Q: What is the target, and what sequences are we starting from?
Target, a single chain: MKDNILIIGGYDKVGRIISKHLTAAFAHKVIIAGRNFQKADALASELDHKAIAYSLDISNCTDIALLDKTKLVIMCIDQKDTAFAKLCIQKQVLYLDITANDLFIEQMALLDQEAIDN
Starting binder, a nanobody: EVQLVESGGGLVQPGGSLRLSCAASGVTGIIAISGWFRQAPGKGREFVATHFSILGASRTNYADSVKGRFTISRDNAGNSVYLQMNSLRAEDTAVYYCLFITAGRSPSDLSRKYWGQGTQVTVSS

Co-folded model of the target and the binder:
């Protein structure tokens, strides 16, 4: 069953905000992923372990089995090409890229920090 | 091919209201993020409002300068986004641009970011 939400770069800036928002809505379904496991694990701990930290380097594509259980990938880091997006599509995973024009995305992150403090 | 058409701009007196619309055609993916940005003469483009709709979880965000005056909304089909602008001020004068970001699930349906052509809003006596 495809049930997980994989957020690549999910512990910095906009990725952090999206991870918190979606974990509140989908406890235990959010995977916070990237090269820096320590940052992912710190965020998962901040969220009372309702999100899962995961070490992932998409440039190597060695963890394709993870996509078999994934409904949606949210890409929060810049990509050089479309290879990973096409792999997600091949695996019937919805793919959302939110890294374009970082200025707009950073403004969203600042506003969401106010909501979190409430 | 996806096309975004903005409308609803115009000339209005201070304190007045306008409703901007942005309609998308040709969209085959899921519109996950929509928003409004604006650009005043001689300035950079700045954030106004966004609407997130990700797997049924939705959230709106506004720039501090427009909170309480502007409301972003989206129709149920998700192909149109609106900006209700109330209590307009001279500093709201700008070209307003809509933005859609889609989630994709096929090669013709990759995640894409789409900007509208812009609609002029002028607040003047």
């Amino acid at each position: 069953m495809k049930d997980n939400i994989l957020i690549i770069g999910g512990y910095d800036k906009v990725g952090r905000i999206i991870s918190k928002h979606l974990t509140a809505a989908f406890a235990h379904k959010v995977i916070i992923a990237g090269r820096n496991f320590q940052k992912a694990d710190a965020l998962a701990s901040e969220l009372d372990h309702k999100a899962i930290a995961y070490s992932l380097d998409i440039s190597n594509c060695t963890d394709i089995a993870l996509l078999d259980k994934t409904k949606l990938v949210i890409m929060c880091i810049d990509q050089k090409d479309t290879a990973f997006a096409k792999l997600c599509i091949q695996k019937q995973v919805l793919y959302l890229d939110i890294t374009a024009n970082d200025l707009f995305i950073e403004q969203m992150a600042l506003l969401d920090q106010e909501a979190i403090d409430n | 091919e996806v096309q975004l058409v903005e409308s609803g701009g115009g000339l209005v007196q201070p304190g007045g209201s306008l409703r901007l619309s942005c309609a998308a055609s040709g969209v085959t993916g899921i519109i996950a993020i929509s928003g409004w940005f604006r650009q005043a003469p001689g300035k950079g483009r700045e954030f106004v409002a966004t609407h997130f709709s990700i797997l049924g979880a939705s959230r709106t965000n506004y720039a501090d300068s427009v909170k309480g005056r502007f409301t972003i909304s989206r129709d149920n089909a998700g192909n149109s986004v609106y900006l209700q602008m109330n209590s307009l001020r001279a500093e709201d004068t700008a070209v307003y641009y809509c933005l859609f970001i889609t989630a994709g699930r096929s090669p013709s349906d990759l995640s894409r970011k789409y900007w509208g052509q812009g609609t002029q809003v002028t607040v003047s006596s």

A: The target is a saccharopine dehydrogenase NADP binding domain-containing protein from the bacterium Myroides pelagicus, and the sequence shown may be only one domain of it. The binder is a single-domain antibody of 125 residues. Both chains are numbered straight along the sequence, so antibody numbering schemes don't apply. Every structure and outcome discussed here, binding included, is a model's prediction, not a laboratory finding.

Q: What does the site on the target look like?

A: It is largely greasy. One helix offers Val14, Ile17, Ile18, His21 and Leu22, and another offers Phe104 and Met108. Between them runs a strand with Leu94, Tyr95, Leu96 and Asp97, and Ile89 lies nearby. Polar features are fewer: His21, Asp97, Asp112 and the exposed backbone of the strand. In the starting model, the binder's CDR2 lies over the first helix, while its CDR3 runs along the strand.

Q: The first round takes F52W, in CDR2. How does tryptophan compare with phenylalanine there?

A: F52W outperforms the starting design in silico, and it becomes the working design. Phe52 packs against the target's Ile18 and Met108, and Trp52 packs against the same two residues. The larger aromatic ring probably covers more of this greasy patch, although the list of partners doesn't change.

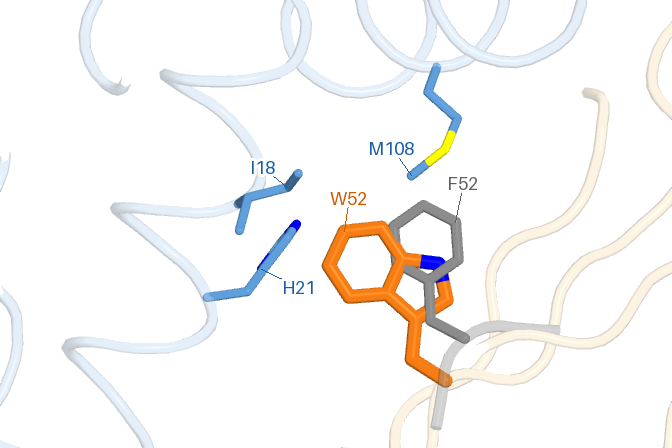
F52W in close-up, with the old side chain in gray, the new one in orange and the target's Ile18, His21 and Met108 in blue. Here and below, any dashes link polar atoms that lie close in one sampled model; the discussion ignores those that don't recur across predictions.

Q: Next comes L110H, in CDR3. What happens when that leucine becomes histidine?

A: In silico, L110H underperforms the working design, so Leu110 stays. The leucine packs on the target's Ile89, whereas His110 only grazes it. Elsewhere, the binder's Asn61 picks up a contact with Leu111 of the target. A likely reason for the drop is that histidine is more polar than leucine and a poorer partner for an isoleucine.

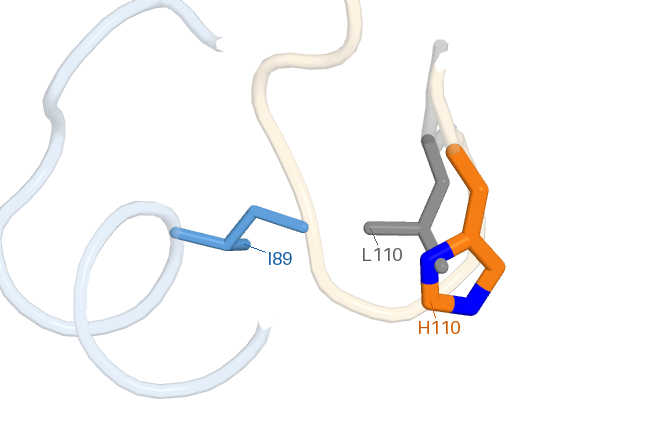
L110H in close-up, with the target's Ile89.

Q: The following round stays in CDR3 with R105H. Is histidine a fair swap for arginine here?

A: The edit underperforms in silico and is not carried forward. Arg105 lays its long side chain against the target's Leu94. His105 is shorter and makes only slight contact with Leu94 and Ile89. The binder's Asp64 also no longer sits close to the target's Glu114, which removes a clash of like charges, yet the prediction still falls. The weaker cover over Leu94 may be part of the reason.

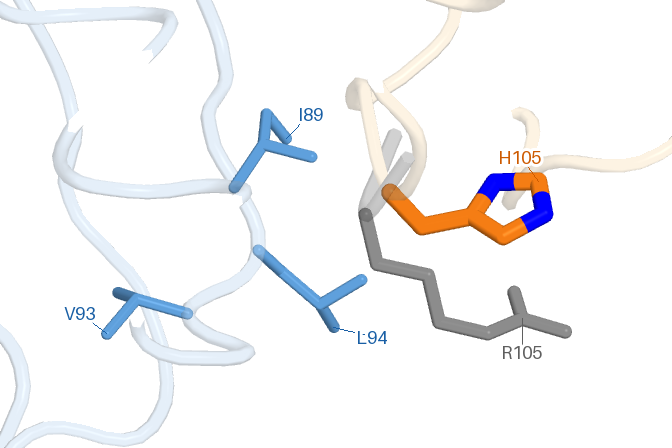
R105H in close-up, with the target's Ile89, Val93 and Leu94.

Q: Now S34M, in CDR1. What does a methionine do in place of that serine?

A: S34M outperforms the working design in silico and is kept, so the working design now carries both F52W and S34M. Neither Ser34 nor Met34 has a steady contact with the target. The changes appear next door: Trp52 now also packs on Val14 and Ile17, and the binder's Ile54 reaches Ile74. Asp64 also moves out of range of the target's Glu114, which has the same charge. Perhaps the larger, greasy methionine supports the neighbouring loops from within the binder, but the contacts show this only indirectly.

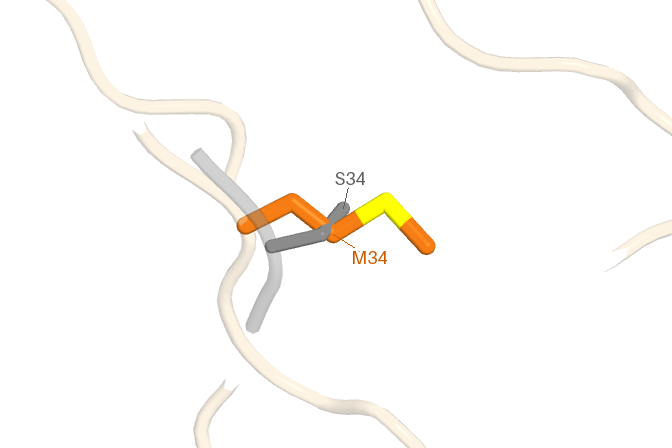
S34M in close-up, where no target residue is close enough to be drawn.

Q: The next edit is S111T, in CDR3. Threonine keeps the hydroxyl and adds a methyl group. How does it fare?

A: It underperforms by a wide margin in silico, and Ser111 is retained. Serine packs on the target's Tyr95 and Leu96, and its side chain hydrogen-bonds to the backbone of Asp97. Threonine keeps that hydrogen bond and the Leu96 contact but loses Tyr95. The whole pose shifts too: Trp52 gives up Val14, Ile17 and Ile18, while new contacts form at Phe104, Leu103 and Gln107. The added bulk may be too much for a tight spot.

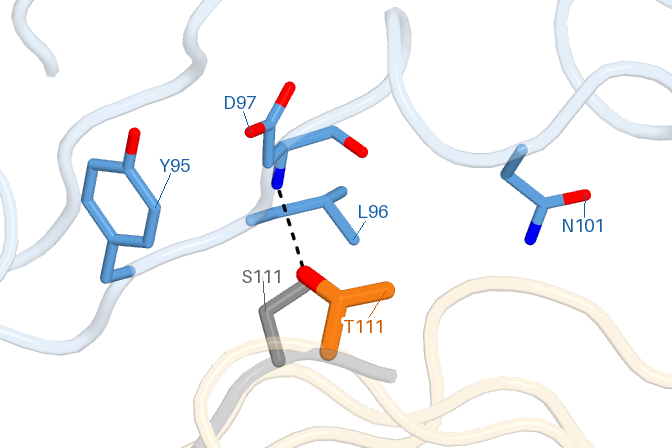
S111T in close-up, with the target's Tyr95, Leu96, Asp97 and Asn101.

Q: Then G104P, also in CDR3. What does proline do at this glycine?

A: Predicted performance drops sharply: G104P far underperforms the working design in silico and is set aside. Gly104 pairs with the target's Tyr95 through a hydrogen bond between the two backbones. Pro104 packs on Leu94, Tyr95 and Leu96 instead, and the backbone bond is gone. The pose shifts, costing Trp52 its contacts with Val14 and Ile17. Proline's backbone nitrogen carries no hydrogen, which plausibly makes it a poor substitute where the backbone does the bonding.

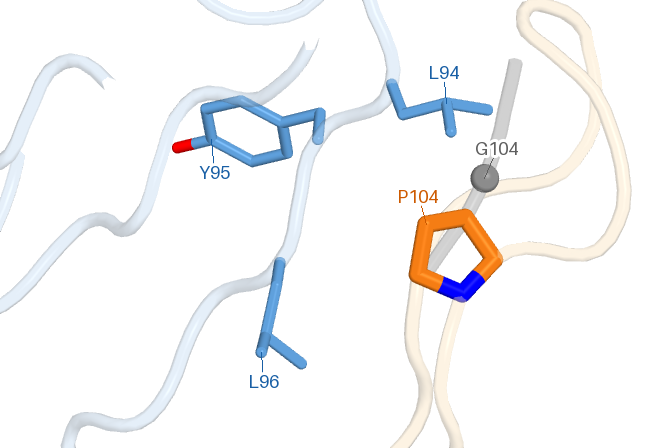
G104P in close-up, with the target's Leu94, Tyr95 and Leu96.

Q: Back to position 105 for R105V. Does a small greasy residue suit Leu94?

A: Not according to the prediction: R105V underperforms in silico, and Arg105 remains. Valine only skims Leu94 and Ile89, where arginine packs firmly on Leu94. The binder's Ile54 also loses its contact with Ile74. Valine is greasy but short, so it probably covers less of the leucine than arginine's long chain does.

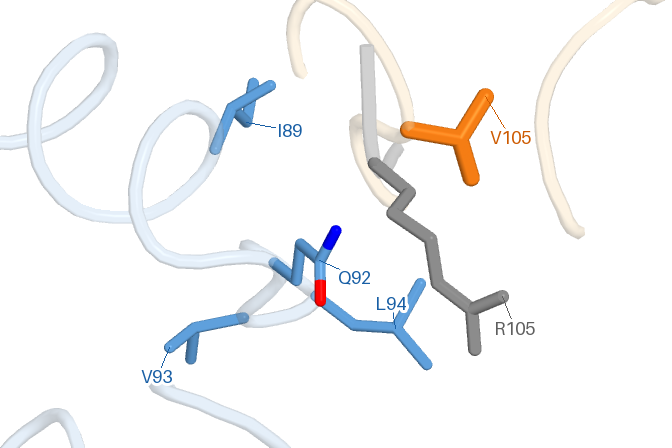
R105V in close-up, with the target's Ile89, Gln92, Val93 and Leu94.

Q: The next round is L110S. What if the leucine becomes a small polar residue?

A: L110S far underperforms in silico, and the leucine stays. In the working design Leu110 has only a light touch on the target's Ile89. With Ser110, the model no longer settles on a binding pose it can trust, so there are no new contacts to interpret. Losing a greasy side chain may matter here, but so slight a contact doesn't explain so large a fall.

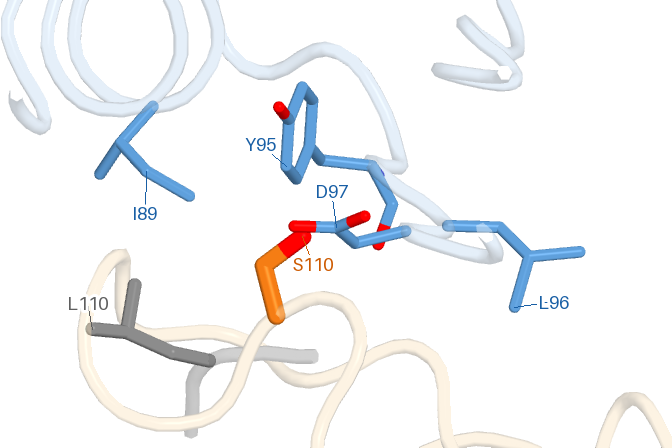
L110S in close-up, the variant laid onto the earlier design's pose, with the target's Ile89, Tyr95, Leu96 and Asp97.

Q: Now S111G, which removes the side chain at 111 altogether. What follows?

A: A large loss: the edit far underperforms the working design in silico and is dropped. Ser111 packs on Tyr95 and Leu96 and bonds to the backbone of Asp97 through its side chain. Gly111 has no steady contact with the target at all. The hydrogen bond from the backbone of the binder's Ala57 to His21 goes as well. With no side chain, glycine cannot replace serine's hydrogen bond, which is probably a good part of the cost.

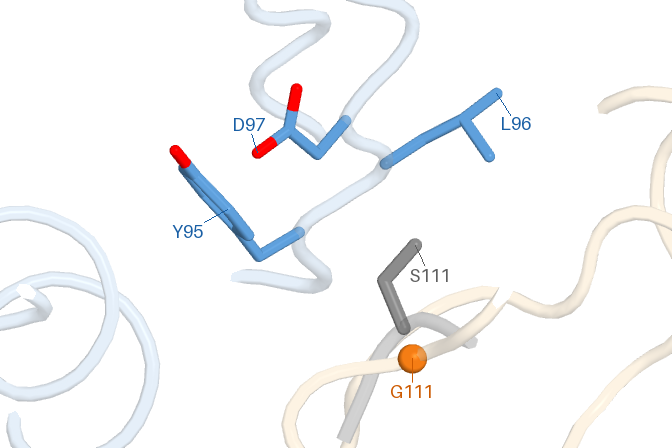
S111G in close-up, with the target's Tyr95, Leu96 and Asp97.

Q: Next is G104D. Can the glycine position take a negative charge?

A: In silico it far underperforms, and Gly104 is kept. The backbone pairing with Tyr95 disappears, and Asp104 merely brushes Val93, Leu94 and Tyr95. Trp52 loses Val14, and Ala57 loses its hydrogen bond to His21. Two gains, Arg59 packing on Ala115 and Arg105 bonding to the backbone of Gln92, don't make up for this. A charged side chain beside greasy residues is a plausible source of trouble.

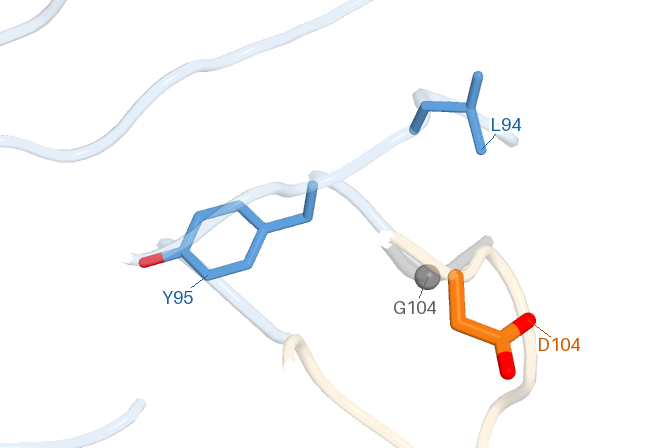
G104D in close-up, with the target's Leu94 and Tyr95.

Q: The edit after that is S58N, in CDR2. Does a larger polar side chain change anything?

A: S58N performs about level with the working design in silico, so it is not adopted. Ser58 has only a faint contact with the target's His21, and Asn58 has the same. One polar residue replaces another at the margin of the interface, which fits the lack of any clear effect.

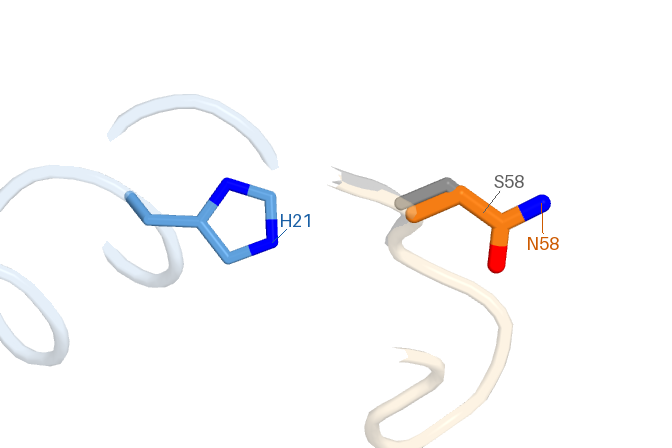
S58N in close-up, with the target's His21.

Q: Position 110 comes up again with L110R. What does a long, charged side chain do there?

A: It far underperforms in silico and is rejected. Leu110's light touch on Ile89 is lost, and Arg110 finds no steady partner on the target. The pose shifts, Trp52 comes away from Val14 and Ile17, and the Ala57 hydrogen bond to His21 breaks. A positive charge is probably unwelcome where the leucine sat near a greasy residue.

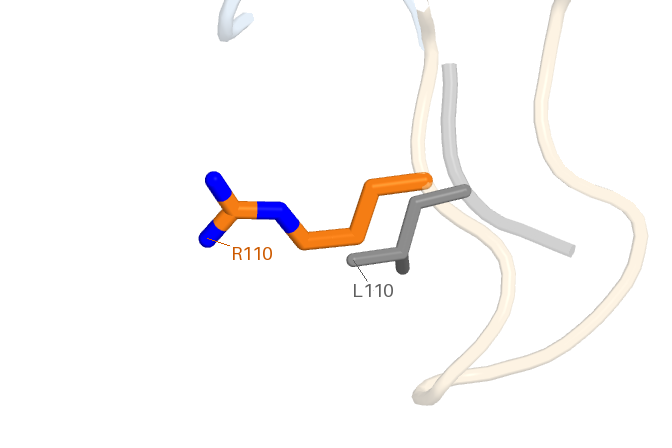
L110R in close-up, the old binder laid onto the new pose, with no target residue close enough to be drawn.

Q: Then R105I. Isoleucine is bulkier than valine, so does it hold on to Leu94?

A: It does hold on, yet R105I still underperforms the working design in silico, and Arg105 stays. Ile105 packs on Leu94 just as the arginine does. What disappears is the hydrogen bond between the backbone of Ala57 and the target's His21, over in CDR2. Contact with Leu94 is therefore not the whole story at this position, and the contacts don't show what else the arginine provides.

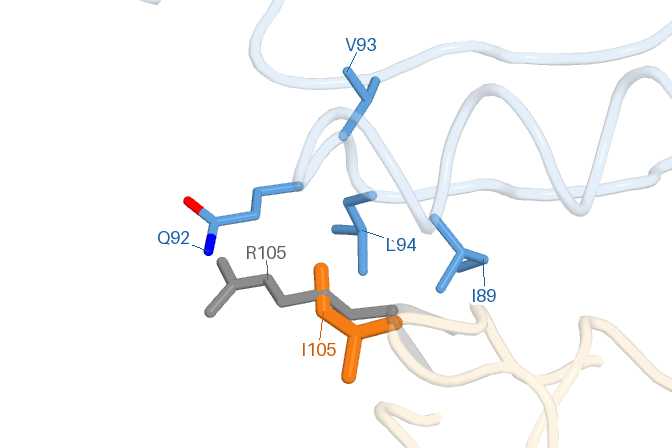
R105I in close-up, with the target's Ile89, Gln92, Val93 and Leu94.

Q: Next, G104N. What does a modest, uncharged polar side chain do at 104?

A: G104N far underperforms in silico and goes no further. This time the backbone bond with Tyr95 survives. Even so, Trp52 loses Val14, Ser111 loses Tyr95, and the Ala57 bond to His21 is gone. New packing on Phe104 and Ala85 doesn't compensate. Since the backbone bond is intact, the added side chain itself may be what disturbs the fit.

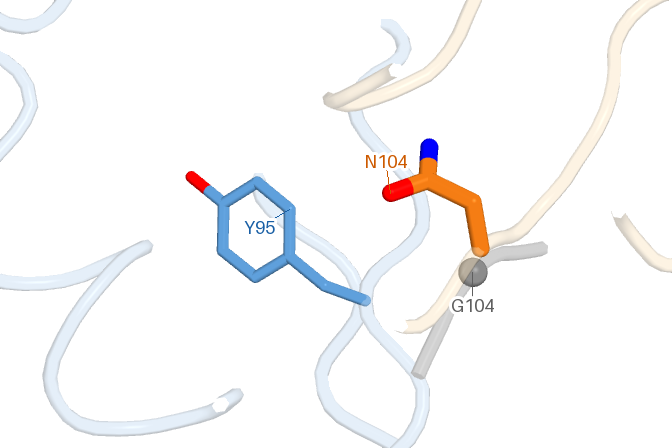
G104N in close-up, with the target's Tyr95.

Q: And G104R, with a much longer side chain?

A: Again the variant far underperforms in silico, and the glycine is retained. Arg104 keeps the backbone bond with Tyr95 and adds packing on Ile89 and Tyr95. However, the pose shifts: Trp52 trades Val14 and Ile17 for Leu111, and Ala57 loses its bond to His21. The bulk of the side chain probably forces this rearrangement.

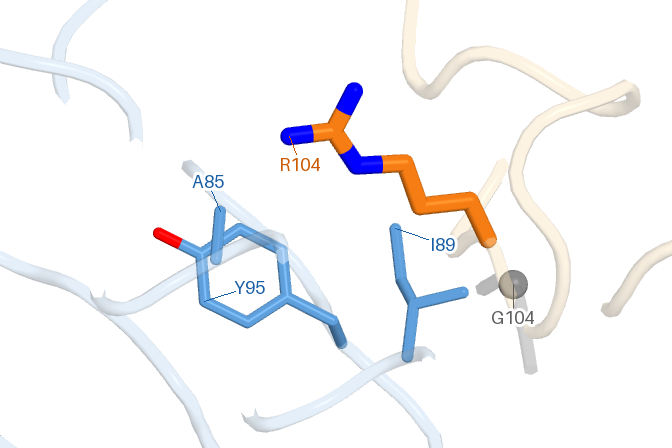
G104R in close-up, with the target's Ala85, Ile89 and Tyr95.

Q: The next edit is G104F. Is an aromatic ring better suited to this greasy surface?

A: The prediction says no: G104F far underperforms in silico, and the working design is unchanged. Phe104 packs on Ile89 and Tyr95 and keeps the backbone bond, and Arg105 gains a bond to the backbone of Gln92. The losses are Trp52's contact with Val14 and Ala57's bond to His21. Greasy character doesn't rescue the position, which again suggests that size is the difficulty.

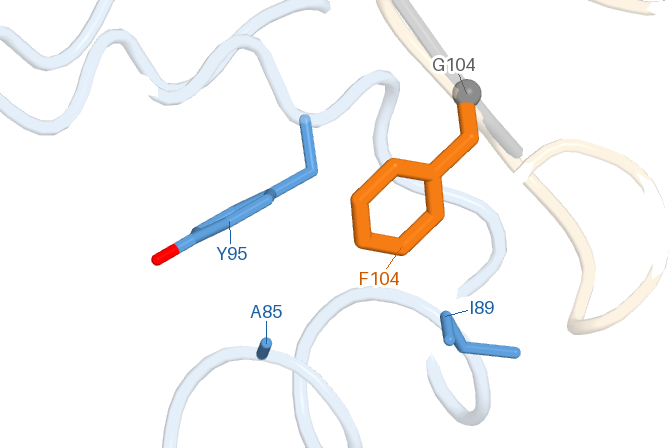
G104F in close-up, with the target's Ala85, Ile89 and Tyr95.

Q: Which design stands at the end?

A: The best is the one carrying F52W/S34M, and it far outperforms the starting design in silico. Its predicted interface is held with moderate confidence.
Final binder: EVQLVESGGGLVQPGGSLRLSCAASGVTGIIAIMGWFRQAPGKGREFVATHWSILGASRTNYADSVKGRFTISRDNAGNSVYLQMNSLRAEDTAVYYCLFITAGRSPSDLSRKYWGQGTQVTVSS

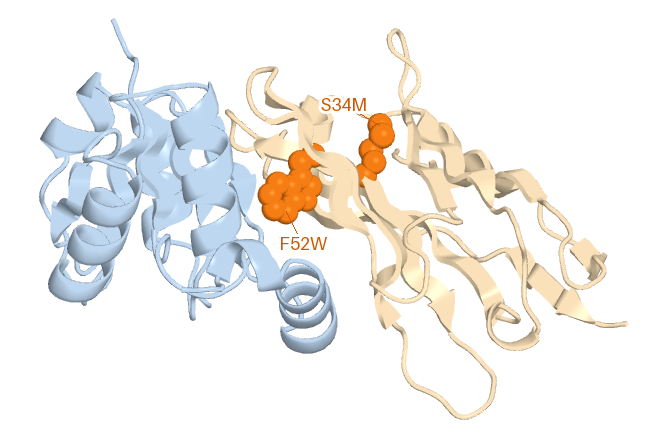
The whole final complex, with the target in pale blue, the binder in pale orange and the side chains that differ from the start as orange spheres.

Q: What, then, does this target want from a binder?

A: The predictions favor a broad aromatic residue at 52, where tryptophan covers the helix residues Val14, Ile17 and Ile18. They also favor methionine over serine at 34, a position that seems to act through its neighbours, not by touching the target.

In CDR3, keep glycine at 104. Its backbone bonds to Tyr95, and all five replacements fall far short, including three that preserve that bond. Keep serine at 111, which is small enough to fit and can bond to the backbone of Asp97; threonine and glycine both do much worse. Keep a greasy leucine at 110, since histidine, serine and arginine all lose ground, though its contact with Ile89 is too light to explain why. Keep arginine at 105 over Leu94: histidine, valine and isoleucine are all worse, for reasons the contacts only partly reveal. Position 58 looks indifferent between serine and asparagine.

Around these, the final model has Ile54 and Leu55 in greasy pockets, Ala57 bonded through its backbone to His21, and Arg59 in a salt bridge with Asp112. None of these four was varied, so their importance is inferred from the model alone. The main things to avoid are side chains at 104, extra bulk at 111 and polar or charged groups at 110. It is also worth checking distant contacts after any CDR3 edit, because many of the weaker variants also lose Trp52's hold on Val14 or Ala57's bond to His21.